The target is a CheW-like domain-containing protein. Its binding site consists mostly of strands, with a short helical stretch, and offers nonpolar side chains, exposed backbone groups and several arginines.

Target sequence: MTTMVCFRAAGAAYCLPLQAARSVRTAADVIPLPDTAADVAGIIPGDPPLTVISPLNASGRHILVIEAQGQAFGLLVDRVTGLRRVDADDIRPAPKGQGRHRLVSGTIDADDGIVFVADPTALAGRL

Starting minibinder, 66 residues: DIKLKAKIGGKDVNIDIYEDPGYLIIWIELPVEDADDEFISLFKDPRKFPTDDLAYVVLFIPLPPQ

Predicted complex (target, then binder):
């Protein structure tokens, strides 16, 4: 069993391991950066500044703060929905071949639909 | 796992205590408006995950190596 943080982005449900998730910030804290890399939405001021990415096409209010590969960054999501305990045996490996699914390592068939398991390391690659 | 109802810092909370790999997890669930900075300050190294209605305040307690 592993605890997952659950969130929504662009009409889809996602989760990722709780151990990779540090906190939630508000999208209102983001200072947009014009003409940046395709997935970079902006920064949250600080020392160091927190880079915020939006590779899942979210437009909502929450920034999920993730740490992976020794880097901390923000993931723009529509909203954080809660926590879920997941058995690794219930995760189906994601079929690769769709663009956005390169960020997804697996799926879970939940009672209310498919939940995509996001890969924090793959997300960190979009900085 | 262990499930409790408790009052912490004057707030009613639901608590779930269980093991993830390498950690004892203390999951504290309460209304999002109750999980203010004063409440959060009661804990060492908490992680807070607010949603629309509820907040989850999580403590990680390292387990000894096996």
């Amino acid at each position: 069993m592993t605890t997952m943080v659950c969130f929504r982005a662009a009409g889809a449900a996602y989760c990722l391991p709780l151990q990779a998730a540090r906190s939630v910030r508000t999208a209102a804290d983001v200072i947009p950066l014009p003409d940046t890399a395709a997935d970079v939405a902006g920064i949250i001021p600080g020392d160091p500044p927190l880079t915020v990415i939006s590779p899942l096409n979210a437009s909502g209010r929450h920034i999920l703060v993730i740490e992976a590969q020794g880097q901390a960054f923000g993931l723009l999501v529509d909203r954080v929905t809660g926590l879920r305990r997941v058995d690794a045996d219930d995760i189906r490996p994601a079929p690769k071949g769709q663009g956005r699914h390169r960020l997804v390592s697996g799926t879970i068939d939940a009672d209310d639909g498919i939940v995509f398991v996001a890969d924090p390391t793959a997300l960190a690659g979009r900085l | 796992d262990i499930k409790l109802k408790a009052k912490i810092g004057g707030k009613d909370v639901n608590i779930d205590i269980y093991e993830d790999p390498g950690y004892l997890i203390i999951w504290i669930e309460l209304p999002v408006e109750d999980a203010d900075d004063e409440f959060i300050s009661l804990f060492k190294d908490p992680r807070k995950f607010p949603t629309d209605d509820l907040a989850y305040v999580v403590l990680f307690i390292p387990l000894p190596p096996q």

At the start, binder F49 rests against target V5, L18, A21 and L83, while polar binder residues reach target T3, Q19, R79 and R85. Each candidate makes one replacement in the incumbent, the best design so far. All structures and changes in binding come from computation, not from measurement.

## Candidate 1: position 27

Per the model, W to F at position 27 probably lowers affinity sharply. Binder W27, in strand 3, lies against target L83, and with phenylalanine the binder has no reliable placement. The contacts do not explain why a smaller aromatic ring costs so much.

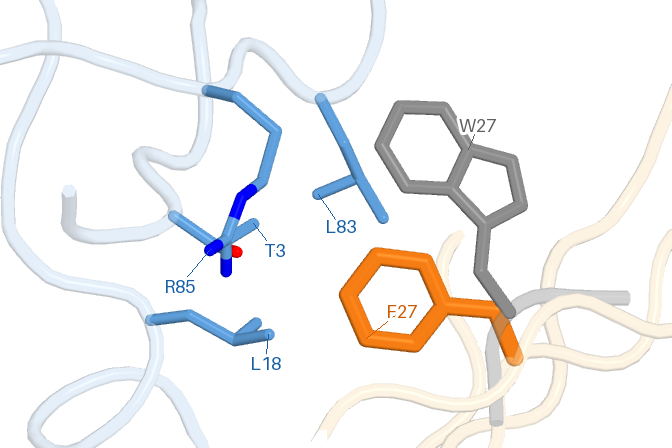
W to F at position 27, with the old side chain gray, the new one orange, and target T3, L18, L83 and R85 blue. Throughout, dashed lines are the polar contacts of just the one model drawn; only those that persist from model to model count as bonds in the text.

## Candidate 2: position 60

The bottom line on F to D at position 60 is poorer predicted binding. Binder F60, in strand 5, covers target L18 and Q19, whereas the aspartate candidate's pose is uncertain. A short, charged side chain is probably a poor partner for the leucine.

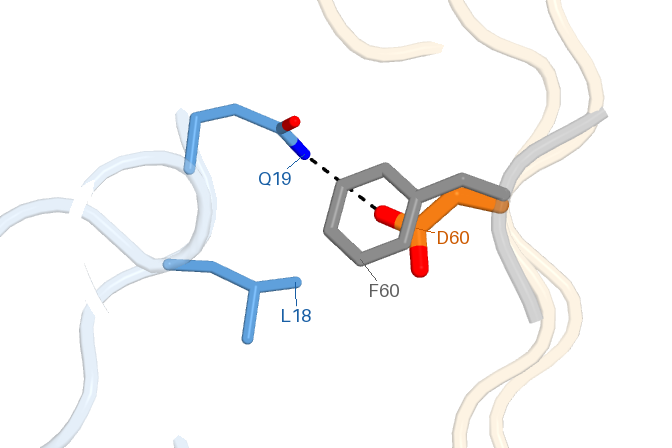
F to D at position 60, beside target L18 and Q19.

## Candidate 3: position 18

With Y to W at position 18, modelled binding drops. Binder Y18, in strand 2, hydrogen-bonds to target T3 and leans on R85. Tryptophan gives no dependable pose, perhaps because it is bulkier and lacks the hydroxyl.

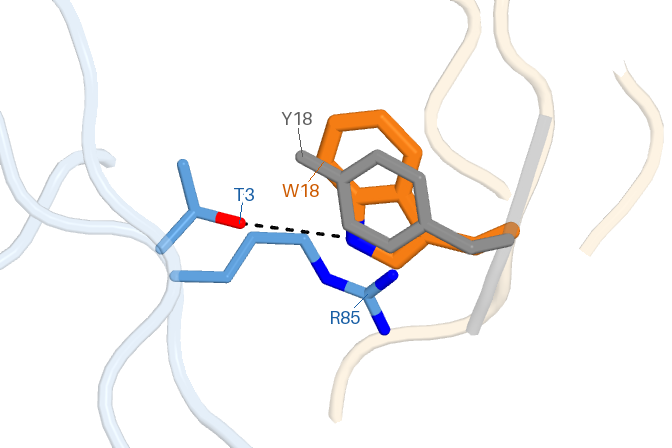
Y to W at position 18, near target T3 and R85.

## Candidate 4: position 21

The model suggests that P to G at position 21 leaves affinity about the same. This loop residue hydrogen-bonds to target Q19 through its backbone, which glycine also supplies. Shifts elsewhere, including a salt bridge from binder D16 to target R85, bring no net benefit, and proline stays.

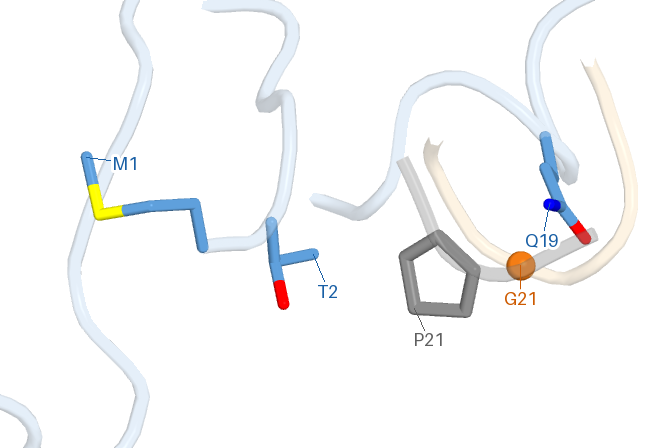
P to G at position 21, with target M1, T2 and Q19.

## Candidate 5: position 47

For R to K at position 47, the prediction is much poorer binding. Binder R47, in strand 4, hydrogen-bonds to the backbone of target L18, Q19 and A21, despite lying against the like-charged R22. Lysine keeps the charge but yields no convincing complex, suggesting that arginine's broad array of hydrogen-bond donors is what matters.

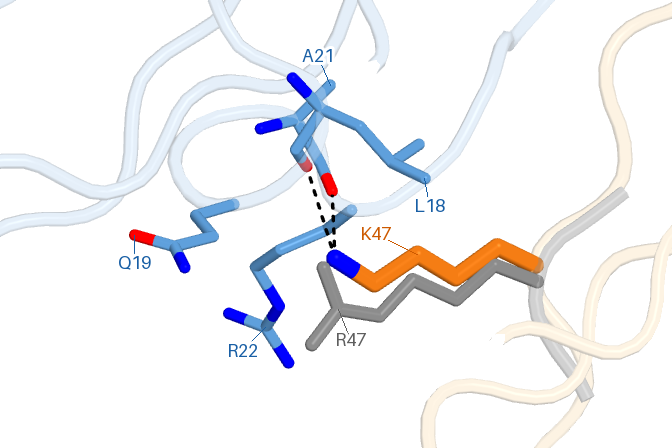
R to K at position 47, among target L18, Q19, A21 and R22.

## Candidate 6: position 51

After T to E at position 51, computed binding falls steeply. Binder T51 sits in a loop against target V80 and T81. The glutamate candidate cannot be placed with confidence; its longer, charged side chain may not fit there.

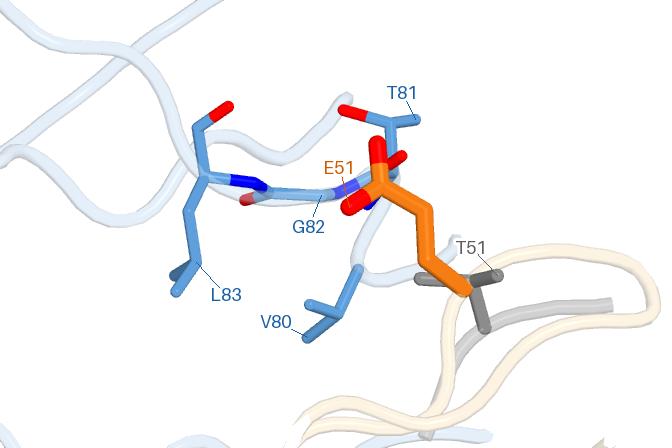
T to E at position 51, laid onto the earlier design's pose, with target V80, T81, G82 and L83.

## Candidate 7: position 60

Per the model, F to M at position 60 probably boosts affinity greatly. Methionine keeps the contacts with target L18 and Q19, while binder Y23 gains a hydrogen bond to Q19 and binder T51 loses touch with target V80. A flexible nonpolar chain may fit this surface better than a rigid ring, without the charge of aspartate. This candidate becomes the incumbent.

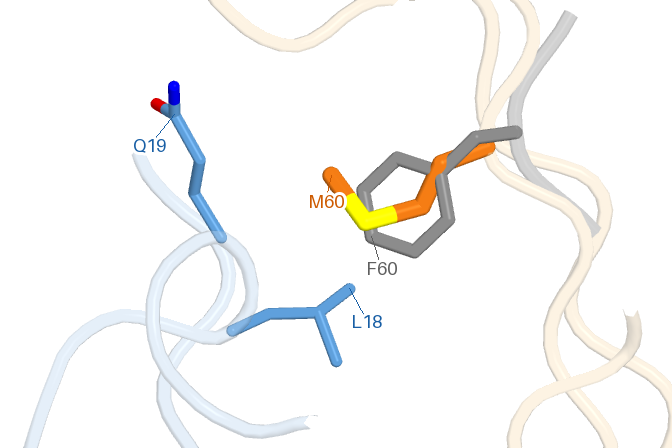
F to M at position 60, beside target L18 and Q19.

## Candidate 8: position 47

R to W at position 47 comes out with far poorer predicted binding. Arginine's hydrogen bonds to the target backbone give way to an uncertain pose. Like lysine, tryptophan probably cannot reproduce that network.

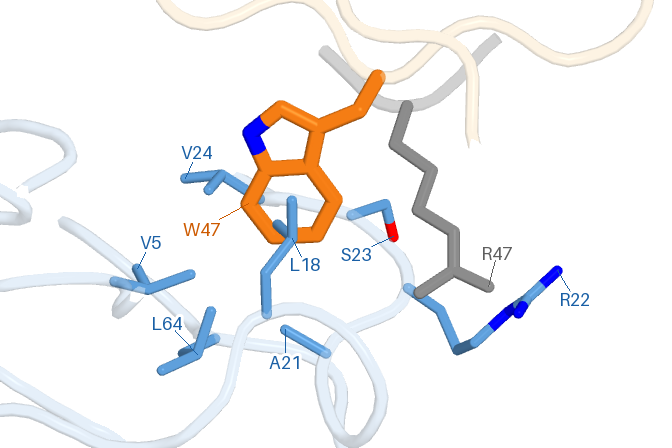
R to W at position 47, with target residues including L18, A21, R22 and V24.

## Candidate 9: position 50

With P to I at position 50, modelled binding holds about steady. Either residue, in strand 4, touches target V24. Binder K48 gains a backbone-to-backbone hydrogen bond with V24, and binder F49 reaches target R22 and S23, yet the added contacts bring no clear advantage. The incumbent keeps proline.

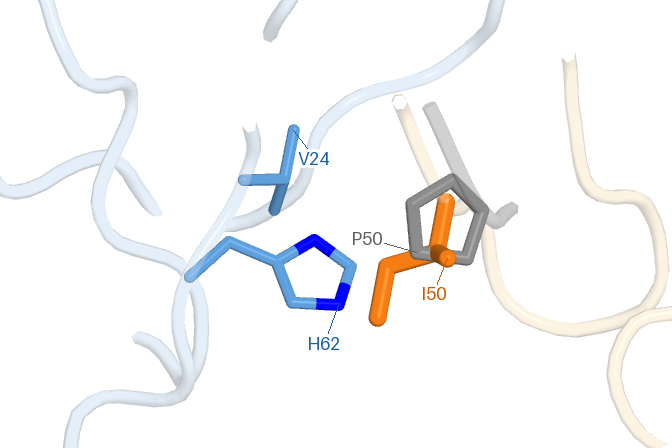
P to I at position 50, near target V24 and H62.

## Candidate 10: position 51

T to Y at position 51 is expected to lower affinity severely. The incumbent's threonine touches target T81, while tyrosine leaves the binding arrangement unresolved. Since tyrosine is neutral, size or shape looks a likelier problem here than charge alone.

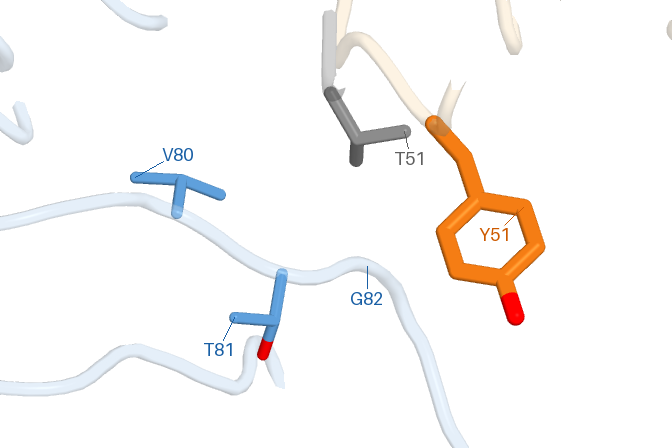
T to Y at position 51, with target V80, T81 and G82.

## Candidate 11: position 48

The bottom line on K to V at position 48 is improved predicted binding. Lysine only grazes target S23 and V24, and valine only grazes these and R22. Nearby, binder F49 gains contact with target R22, and binder T51 regains target V80. Valine favors strand conformations, so it may help indirectly by steadying strand 4. It joins M60 in the incumbent.

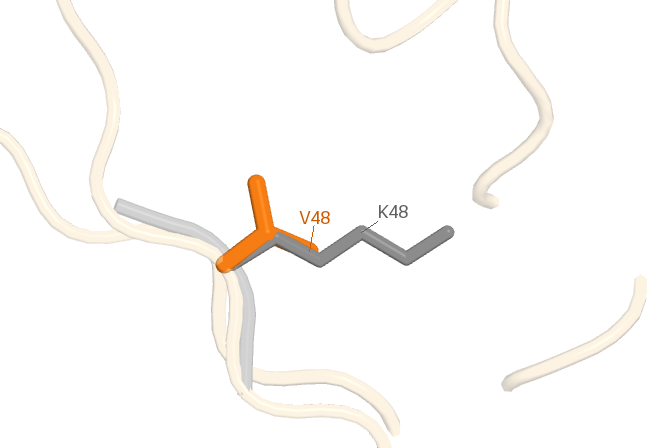
K to V at position 48, with no target residue close enough to be drawn.

## Candidate 12: position 25

After I to E at position 25, binding drops, per the model. Binder I25, in strand 3, scarcely reaches target T3 and L18, whereas glutamate hydrogen-bonds to T3 and forms a salt bridge with R85. Among other shifts, binder D1 loses its salt bridge to R85 and binder Y18 its hydrogen bond to T3. The new bonds may largely displace existing ones, while adding the cost of partly burying a charge.

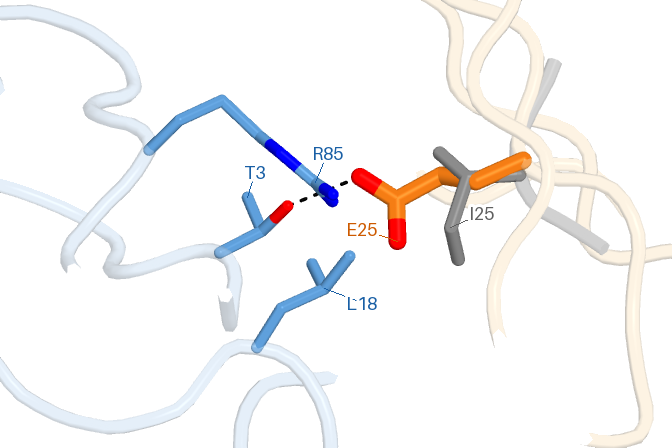
I to E at position 25, near target T3, L18 and R85.

## Candidate 13: position 51

According to the model, T to Q at position 51 probably weakens affinity greatly. Glutamine hydrogen-bonds to the backbone of target T81 and trades contact with V80 for G82. Meanwhile, binder Y56 loses target G82 and L83, and binder F49 loses target L64. As with glutamate and tyrosine, a larger side chain seems to disturb a fit that suits compact threonine.

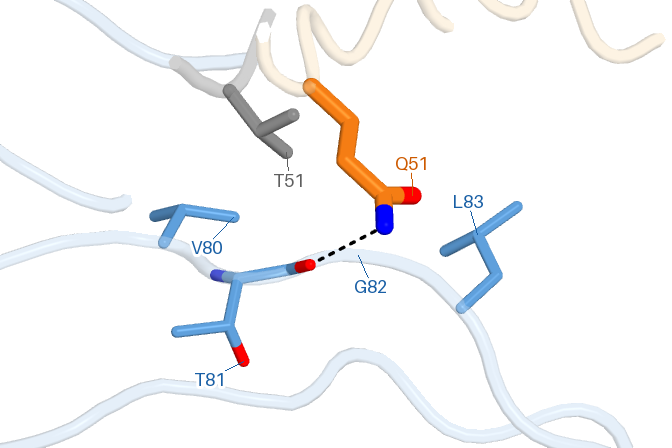
T to Q at position 51, with target V80, T81, G82 and L83.

## Candidate 14: position 52

For D to N at position 52, the computed result is much poorer binding. Binder D52, in a loop, forms a salt bridge with target R79, which asparagine hardly contacts. The two side chains are similar in size, so the lost charge is the likely cause.

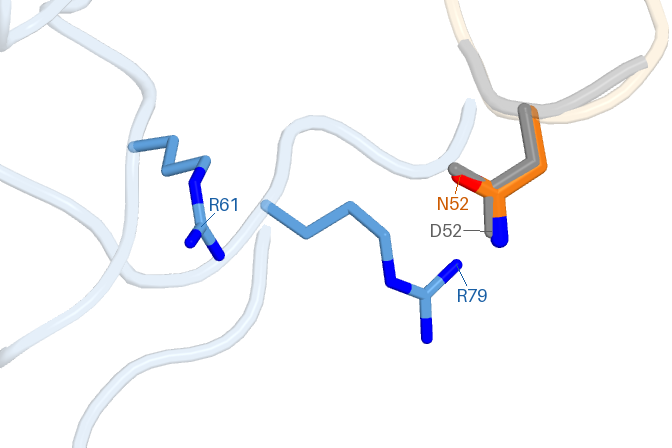
D to N at position 52, near target R61 and R79.

## Candidate 15: position 27

With W to V at position 27, modelled binding rises. Valine still meets target L83, although binder F49 no longer does. Binder E19 gains a backbone hydrogen bond to target R85, and binder V58 picks up contact with target L18. Smaller size alone is an unlikely explanation, given the phenylalanine result; valine's branched, strand-favoring shape may let the binder settle better. The replacement is carried forward.

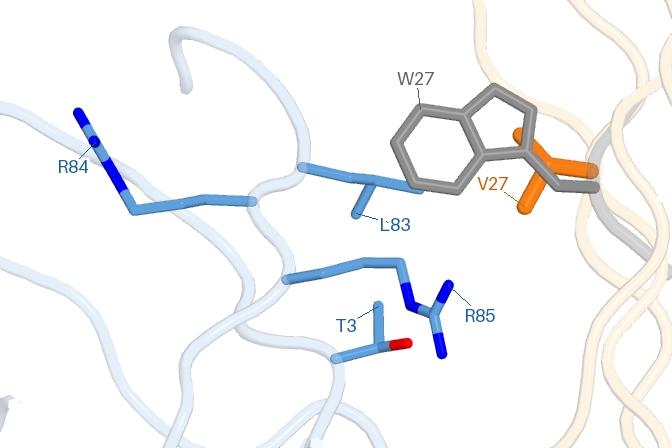
W to V at position 27, with target T3, L83, R84 and R85.

## Candidate 16: position 56

Per the model, Y to F at position 56 probably makes little difference to affinity. Either ring, in strand 5, lies over target G82 and L83, so the hydroxyl appears dispensable. The incumbent keeps tyrosine.

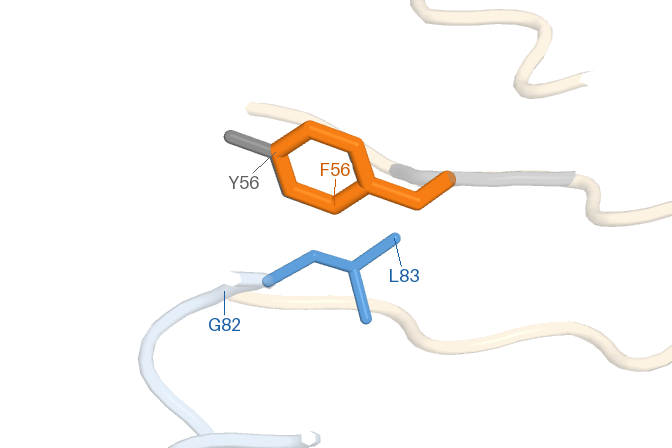
Y to F at position 56, beside target G82 and L83.

## The resulting design

The best design overall combines W to V at position 27, K to V at position 48 and F to M at position 60. Its interface is confidently modelled, and its predicted binding is far better than that of the start.

Final sequence: DIKLKAKIGGKDVNIDIYEDPGYLIIVIELPVEDADDEFISLFKDPRVFPTDDLAYVVLMIPLPPQ

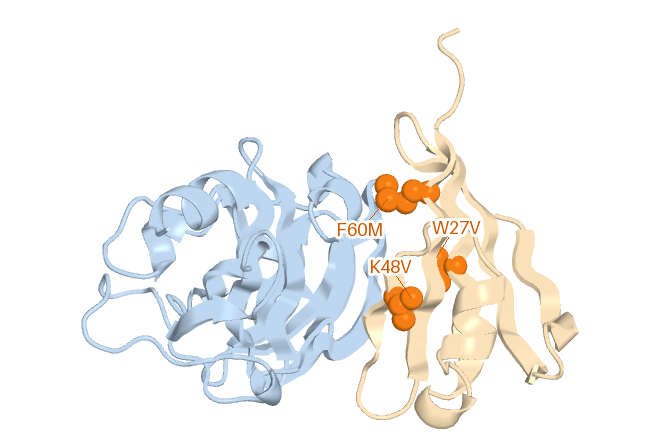
The whole final complex, with the target pale blue, the binder pale orange and side chains that differ from the start as orange spheres.

## What this target wants

The predictions favor a binder with arginine at 47 to bond with the target backbone at L18, Q19 and A21, compact threonine at 51 against target V80 and T81, and negatively charged aspartate at 52 facing target R79. Tyrosine at 18 is preferred to tryptophan beside target T3 and R85.

For packing, they favor methionine at 60 over target L18 and Q19, valine at 27 against target L83, and valine at 48 in the supporting strand. Either tyrosine or phenylalanine serves at 56, and positions 21 and 50 tolerate the replacements tried. Binder F49 covers target V5, L18, A21 and L64, though no candidate tests it.

The predictions argue against lysine or tryptophan at 47, larger side chains at 51, a neutral amide at 52, phenylalanine at 27, and acidic residues at 25 or 60, even where the replacement makes a new hydrogen bond or salt bridge of its own.